Side-chain changes in a minibinder against an Mrr domain protein

Target, a type IV restriction endonuclease Mrr domain-containing protein from Thermoprotei: MVWTWTARKIAKLIRENGVLGKIASLYVASGHAVTLNVKVGEHRVDIVASKDNVKYAIKTHLTSNPVTPKEVEEIANASSKFNAKPTLLIYGSAKIPEETLSKAKELGVKLKRVRKITLTPH

Starting minibinder: MSERVKYMFEVMVGVAEFLDDPDEVVTISKVLFKRLLKQNPGYSRRDLRNSLATALRRYARKNPEKKKVVDAVLKELN

Modelled complex:
């Protein structure tokens, strides 16, 4: 049996933190240090990920509803308090309307799509 | 093969060992393999994939219950 701290952390994130943990495990697998549910002042972000002295503030879009410009504004505002690069992560196939794309470009928010990690239901 | 590559192979085997859902293992393994490639530009993708396949197949021979997971990873990385 060959275990590393990294493999153990990935598995723990996936098993213990729902969809947020599955998303965070992708950042860990790519070499980031992650913290979940981070609060800075009055702002809360779902994941803070850091690698090579660059910090990312991440909010997740977990529903099938279209991605809104308000969500983009929220992560932009929160990230400025963290000195972090803002990312709105779309988990699944939710549509991104043109107005949302325009707002993300205006505010410098990265839109990132991640396919759903399927858990076998029991 | 470098110690850095061997370490990443150990991580990838560990993910296959600890997780049971093939879709989860495949998803994570894709990210790990991309990182492996990026961190080791002196190796070809084919050489790294083939060496990883040897490690994963060796693991599956010792752990037959993991053959389904290992096969799914190898299919995805082919």
């Amino acid at each position: 049996m060959v275990w590393t701290w990294t493999a153990r952390k990935i598995a723990k994130l996936i098993r213990e933190n729902g969809v947020l943990g599955k998303i965070a495990s992708l950042y860990v697998a790519s070499g980031h240090a992650v913290t979940l549910n981070v609060k800075v002042g009055e702002h809360r972000v779902d994941i803070v990920a850091s690698k090579d002295n660059v910090k990312y503030a991440i909010k997740t879009h977990l529903t099938s509803n279209p991605v809104t410009p308000k969500e983009v504004e929220e992560i932009a505002n929160a990230s400025s308090k963290f000195n972090a690069k803002p990312t709105l992560l779309i988990y699944g196939s939710a549509k991104i309307p043109e107005e949302t794309l325009s707002k993300a470009k205006e505010l410098g928010v990265k839109l990132k799509r991640v396919r759903k990690i399927t858990l076998t239901p029991h | 093969m470098s110690e850095r590559v061997k370490y990443m192979f150990e991580v990838m085997v560990g993910v296959a060992e600890f997780l049971d859902d093939p879709d989860e293992v495949v998803t994570i393994s894709k990210v790990l393999f991309k990182r492996l490639l990026k961190q080791n530009p002196g190796y070809s993708r084919r050489d790294l994939r083939n060496s990883l396949a040897t490690a994963l197949r060796r693991y599956a021979r010792k752990n037959p219950e993991k053959k389904k997971v290992v096969d799914a990873v190898l299919k995805e990385l082919n």

The site spans the target's W3 and T4, a helical face carrying T6, A7, I10, A11 and I14, the stretch from K22 to G31, and residues V114 to L119. The binder approaches it mainly with helices 1 and 2. Every structure and outcome here is an in silico prediction, with nothing measured. Substitutions are always in the binder, and each mutant is compared with the parent sequence, the best design up to that point.

V31W replaces a helix 2 valine that rests against target A29 and S30. The mutant underperforms in silico. It has no reliable docked position, possibly because an indole is too bulky to lie against these small residues.

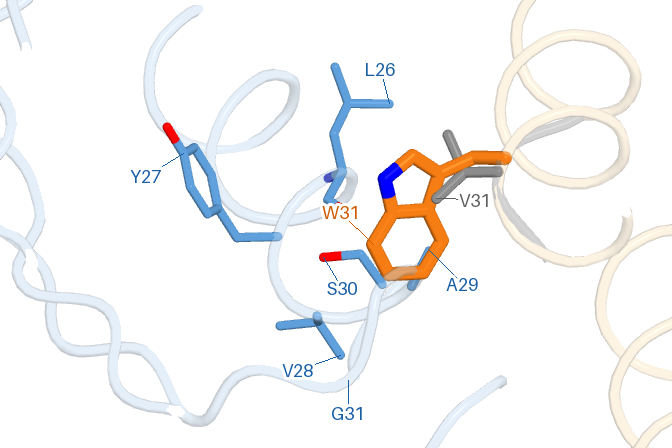
V31W overlaid on the parent pose near target A29 and S30, with the old side chain gray, the new one orange and target residues blue. Dashes in these pictures mark polar contacts in a single prediction; the text counts only contacts that most of the models share.

R35V, a turn further along, removes an arginine that hydrogen bonds to the backbone of target A29 and touches S30 and G31. This is predicted to destabilize the complex, and the binder's placement becomes uncertain. Valine lacks both the reach and a side-chain donor, which probably explains the loss.

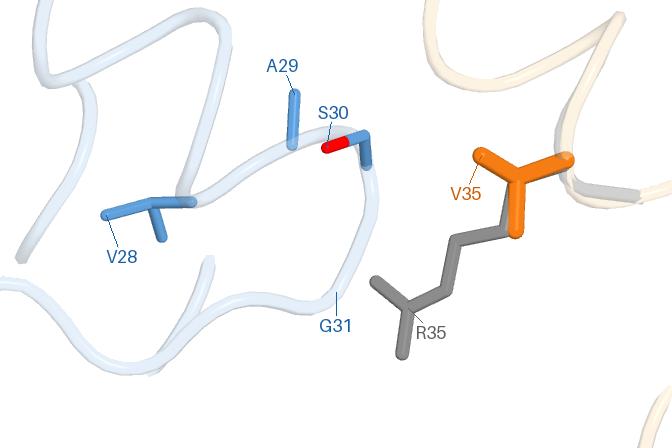
R35V overlaid on the parent pose beside target A29, S30 and G31.

V11K, E17Y and L32E come together. In helix 1, V11 contacts target T4 and T6 and E17 contacts W3, while L32 in helix 2 meets target A29. The combination underperforms in silico. No dependable pose emerges; putting charges at two nonpolar contacts may be costly, but the effects cannot be separated.

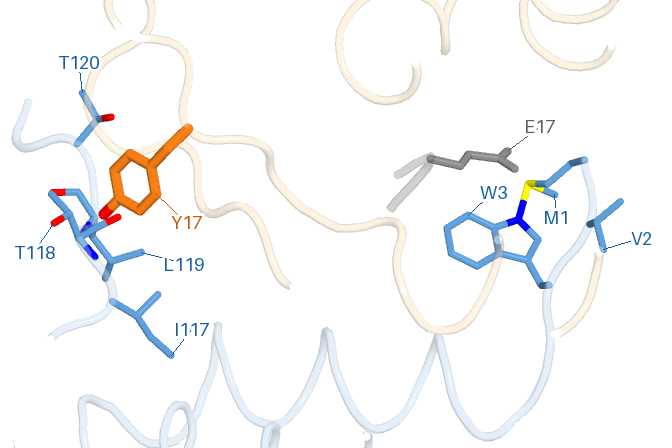
E17Y superimposed on the parent pose near target M1, V2 and W3.

V11S alone changes the valine lying on target T4 and T6. It is predicted to stabilize the complex greatly and becomes the parent sequence. The serine hydrogen bonds to target T4, binder Y7 gains a hydrogen bond to the target T6 backbone, and binder V15 reaches target I10, although binder E17 and I28 lose some packing. A small hydroxyl side chain seems to suit the threonines and may let helix 1 settle more favorably.

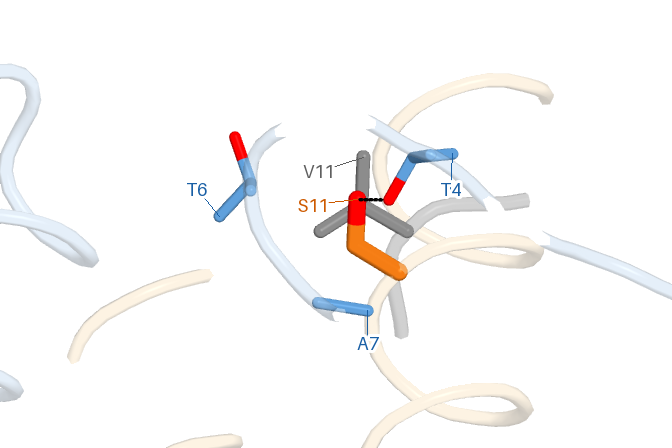
V11S with target T4, T6 and A7.

S11D, E24D and R35I alter the serine bonded to target T4, a helix 2 glutamate salt-bridged to target K22, and the arginine at target A29. This mutant underperforms by a wide margin in silico, without a trustworthy pose. Losing arginine was already unfavorable alone, and aspartate at 11 may add the cost of a partly buried charge.

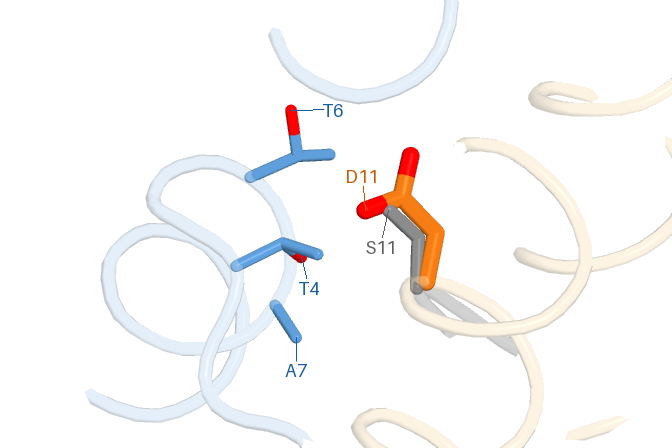
S11D laid onto the parent pose beside target T4, T6 and A7.

E24D by itself shortens the acid paired with target K22. It outperforms the parent sequence in silico and is carried forward. The salt bridge and packing persist, and binder F18 now touches target A7. Aspartate may hold the same charge pair with less flexibility to give up.

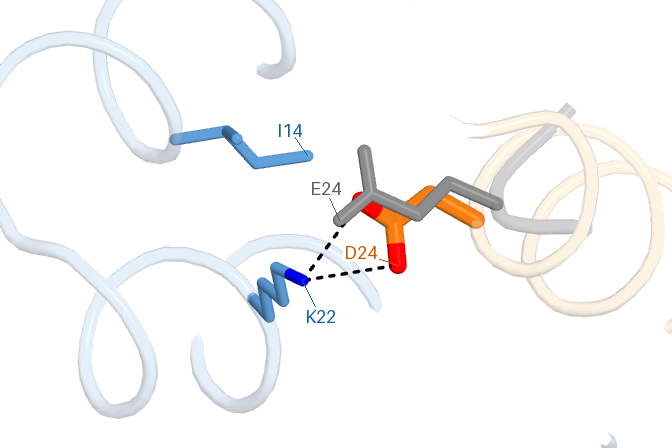
E24D with target I14 and K22.

E10Y, S11Q, D24T and R35S replace the binder's contacts with target V2, T4, K22 and A29, respectively. Strong destabilization is predicted. The model cannot place this binder with confidence, plausibly because the salt bridge and the arginine disappear while position 11 grows.

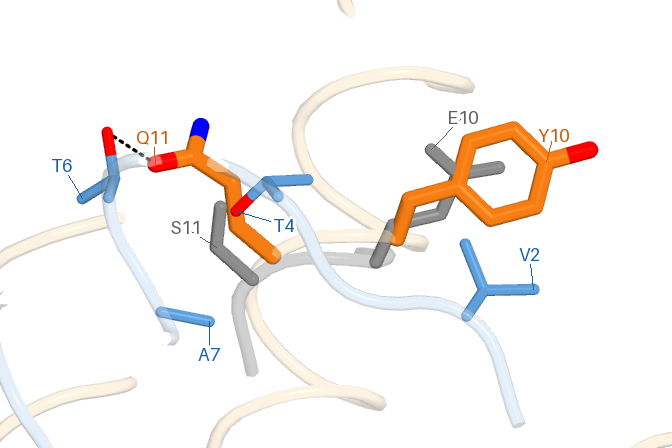
S11Q and E10Y with target V2, T4, T6 and A7.

E17D shortens a helix 1 glutamate that only grazes target M1. In silico, the mutant underperforms the parent sequence. The aspartate packs against target M1 and W3, while binder F18 loses target A7. The contacts do not clearly explain the result, though aspartate's low helix propensity could matter here.

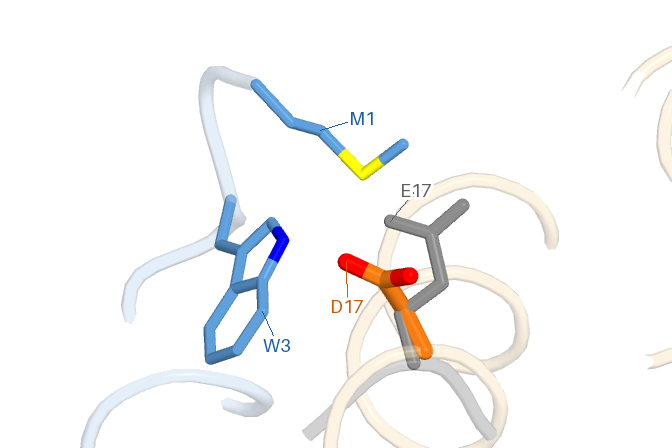
E17D with target M1 and W3.

Y7A, G14W and T27W span both helices. Binder Y7 packs against target T4 and T6 and hydrogen bonds to the T6 side chain and backbone; G14 brushes target V2 and A7, and T27 brushes target L26 and I117. The set is predicted to destabilize the complex severely, leaving no credible pose. Loss of the tyrosine and crowding by the tryptophans are both possible causes.

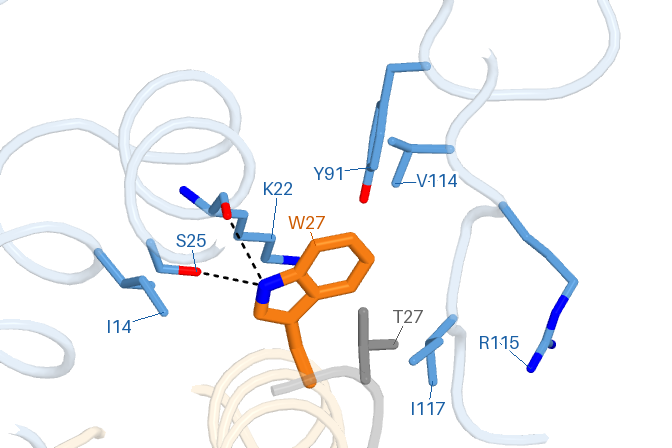
T27W among target K22, S25, V114, R115 and I117.

D23S and L32M in helix 2 accompany A72G in helix 4. D23 touches target I117 and T118 and hydrogen bonds to T120, L32 touches target A29, and A72 has no lasting contact. Predicted stability is essentially unchanged, so the parent sequence stays. Serine only skims target I117 and L119, methionine keeps A29, and helix 1 trades some contacts for others. The hydrogen bond from binder D23 appears dispensable, at least in this combination.

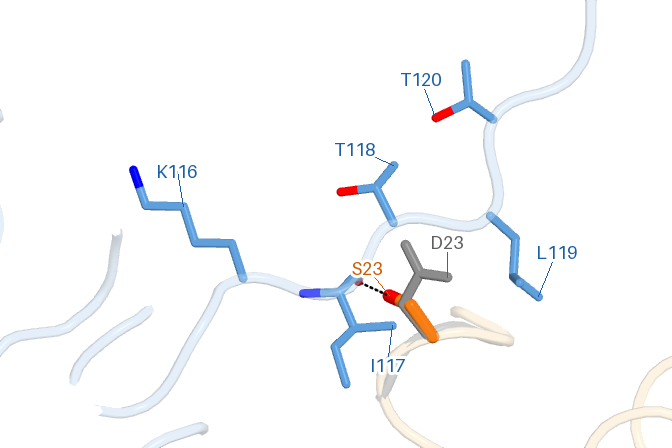
D23S beside target I117, T118, L119 and T120.

L19E, D23L, K30T and R35F follow. Binder L19, in the loop after helix 1, lies on target A11 and I14; D23 meets target I117, T118 and T120; K30 has no regular partner; and R35 caps the contact at target A29. The mutant falls far below the parent sequence in silico, with its docking unresolved. Besides removing the arginine, it sets a charge against a nonpolar patch, and either could be responsible.

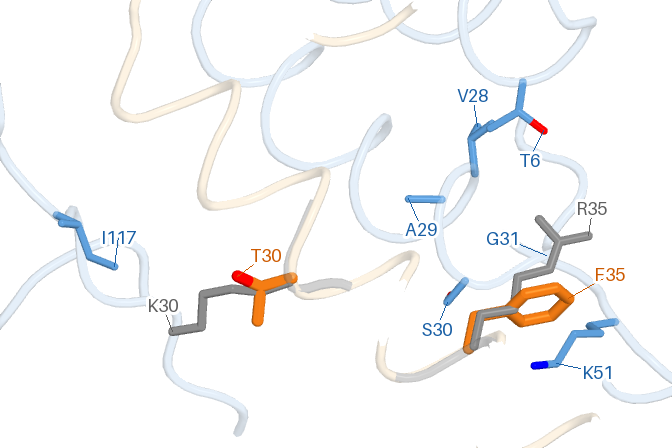
R35F and K30T overlaid on the parent pose, with target A29, S30, G31 and K51.

V15L, D23Y, I28M and R35M change the binder residues facing target A7 and I10, I117 and T118, I10, and A29, in that order. A large destabilization is predicted, and no pose is convincing. Methionine has length but cannot donate arginine's hydrogen bond, and reshaping the packing around target I10 may compound that.

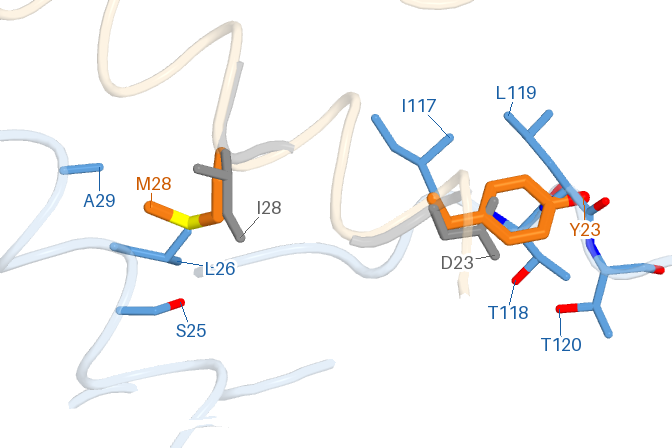
D23Y and I28M placed on the parent pose near target L26, A29, I117 and T118.

T27R arrives with Y59F in helix 3 and K75R in helix 4. T27 makes only glancing contact with target L26 and I117, and the other two make none consistently. The mutant outperforms in silico, and all three substitutions enter the parent sequence. R27 packs against target L26 and V114 and hydrogen bonds to the R115 backbone, while binder D24 gains target I14. A long side chain with a donor at its tip seems well suited to this gap, though its share of the gain is not isolated.

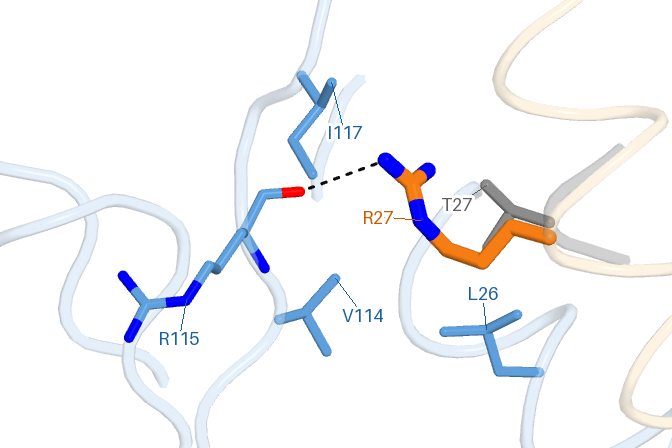
T27R with target L26, V114, R115 and I117.

Y7F, G14A, E17G and F59Y involve the tyrosine bonded to target T6, the glycine skimming target A7, the glutamate on target M1, and a phenylalanine with no steady contact. Together they are predicted to destabilize the complex sharply. F7 touches target W3 and T4 but loses T6, and binder S11 loses its hold on both threonines. A14 still skims target A7, and G17 has no stable partner. The missing hydroxyl is a likely cause, although glycine at 17 could also loosen the helix.

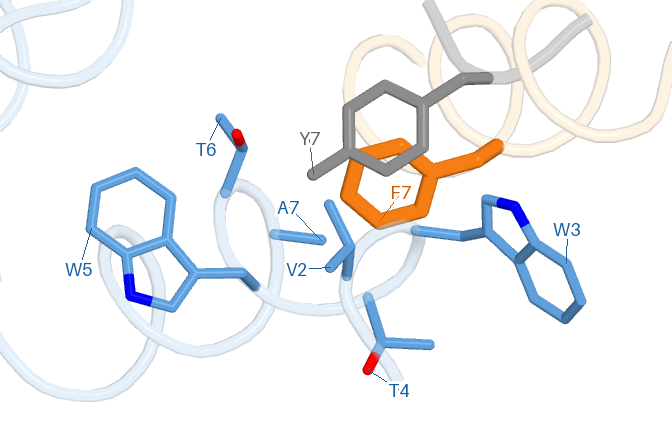
Y7F with target W3, T4 and T6.

E17A, F18L, P22M and L32I are made at once. Binder E17 touches target M1, F18 touches W3 and L32 touches A29, while P22, at the start of helix 2, has no persistent contact. The mutant is predicted to stabilize the complex and becomes the parent sequence. A17 now packs against target W3, L18 against W3, A7 and A11, and M22 against L119, with I32 keeping A29. Binder F59 also reaches target W3. Broader nonpolar packing probably helps, but no single substitution can take the credit.

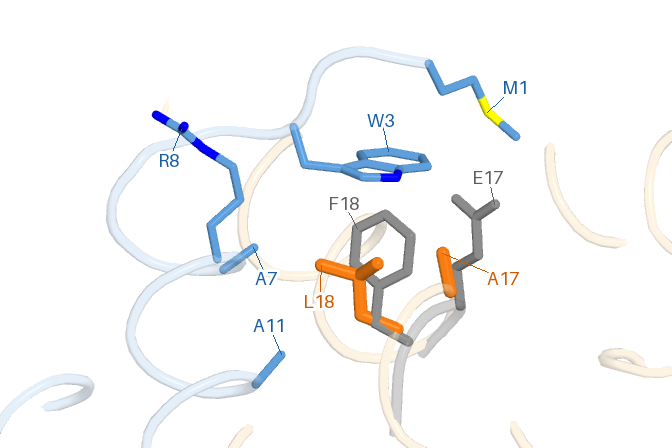
F18L and E17A with target M1, W3, A7 and A11.

R27K exchanges the arginine that lies along target L26, V114 and I117 and bonds to the R115 backbone. The mutant performs on a par with the parent sequence in silico and is not kept. Lysine loses target L26 but preserves the other contacts, suggesting that length and a terminal donor matter more than the guanidinium group itself.

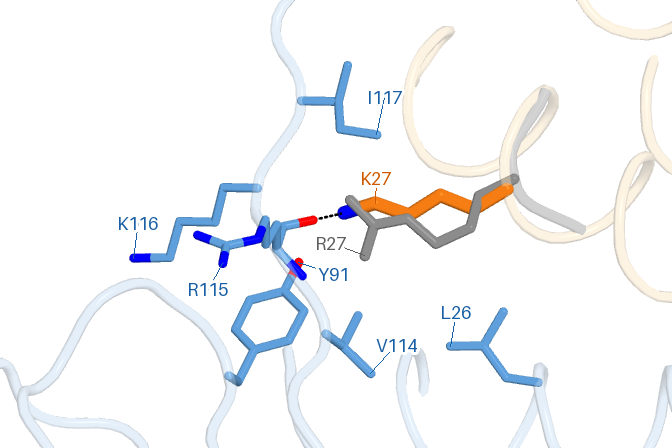
R27K with target L26, V114, R115 and I117.

R27E, V31R and I32R change that same arginine and the two aliphatic residues at target A29, of which V31 also touches S30. This mutant underperforms heavily in silico and finds no reliable orientation. Glutamate cannot donate the backbone hydrogen bond, and the new arginines probably fit poorly over a small nonpolar surface.

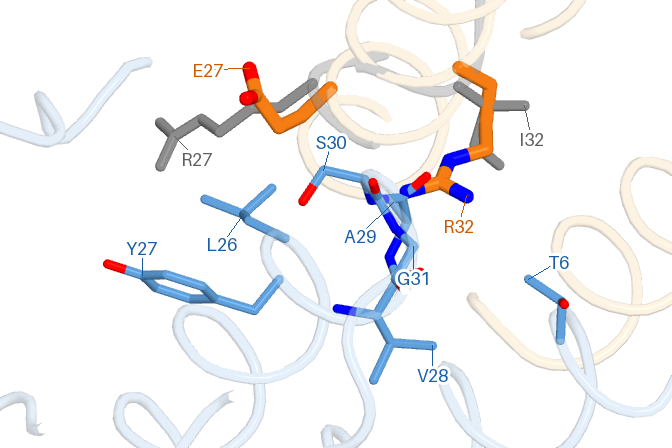
R27E and I32R superimposed on the parent pose near target L26, A29 and S30.

G14Y, D24Y and R35Q replace the glycine grazing target W3 and A7, the aspartate paired with target K22, and the arginine bonded to target A29. The predicted destabilization is large, and the pose is uncertain. Crowding at 14, the lost salt bridge and glutamine's shorter reach could each contribute.

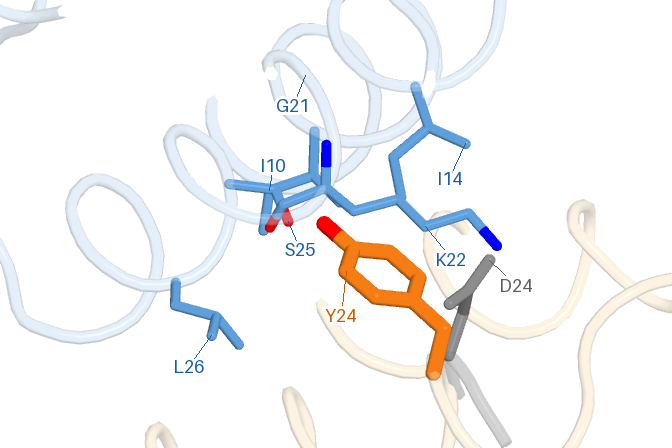
D24Y laid onto the parent pose near target I14, K22 and S25.

V31A trims the valine against target A29 and S30. The complex is predicted to be much less stable, and no well-defined pose remains. Since tryptophan also underperformed here, the position seems to need a close fit, with alanine leaving too much space.

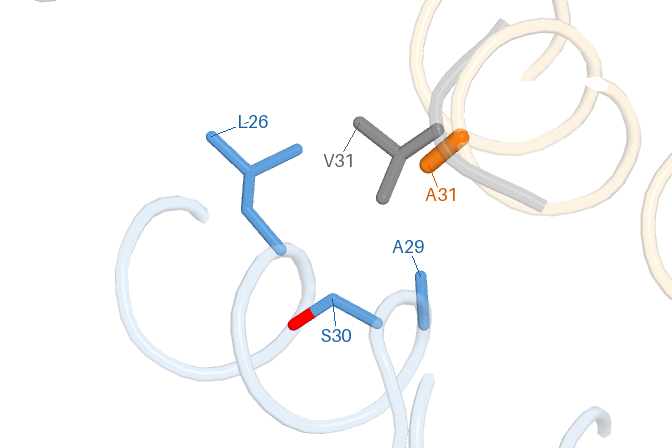
V31A overlaid on the parent pose beside target L26, A29 and S30.

The best design overall carries V11S, E17A, F18L, P22M, E24D, T27R, L32I, Y59F and K75R. It far outperforms the starting design in silico, and its interface is modelled with confidence.

Final minibinder: MSERVKYMFESMVGVAALLDDMDDVVRISKVIFKRLLKQNPGYSRRDLRNSLATALRRFARKNPEKKKVVDAVLRELN

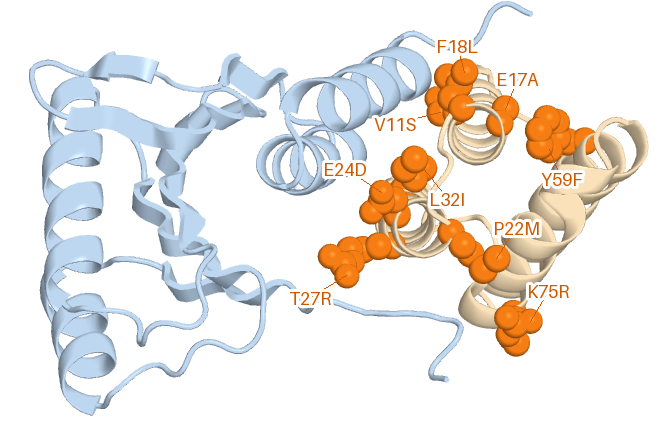
The whole final complex, with the target pale blue, the binder pale orange and side chains that differ from the start as orange spheres.

Against this target, the predictions favor nonpolar packing held in place by specific polar contacts. On helix 1, they favor tyrosine at 7 and a small hydroxyl at 11 for target T6 and T4. Binder V13, A17, L18 and F59 cover target W3, while V15, L18, L19 and I28 cover the target's A7, I10, A11 and I14 face, although these roles mostly lack individual tests.

On helix 2, the predictions favor aspartate at 24 for target K22, arginine or lysine at 27 for the target R115 backbone, and nonpolar M22 and V26 against target L119. Around target A29 they favor valine at 31, a medium-sized hydrophobe at 32 and arginine at 35; every mutant lacking that arginine underperforms.

Single substitutions argue against tryptophan or alanine at 31, valine at 35 and aspartate at 17. Combined substitutions suggest, less firmly, avoiding bulk at 14, charges at 11, 19 and 32, an acid at 27, and loss of the hydroxyl at 7 or the acid at 24.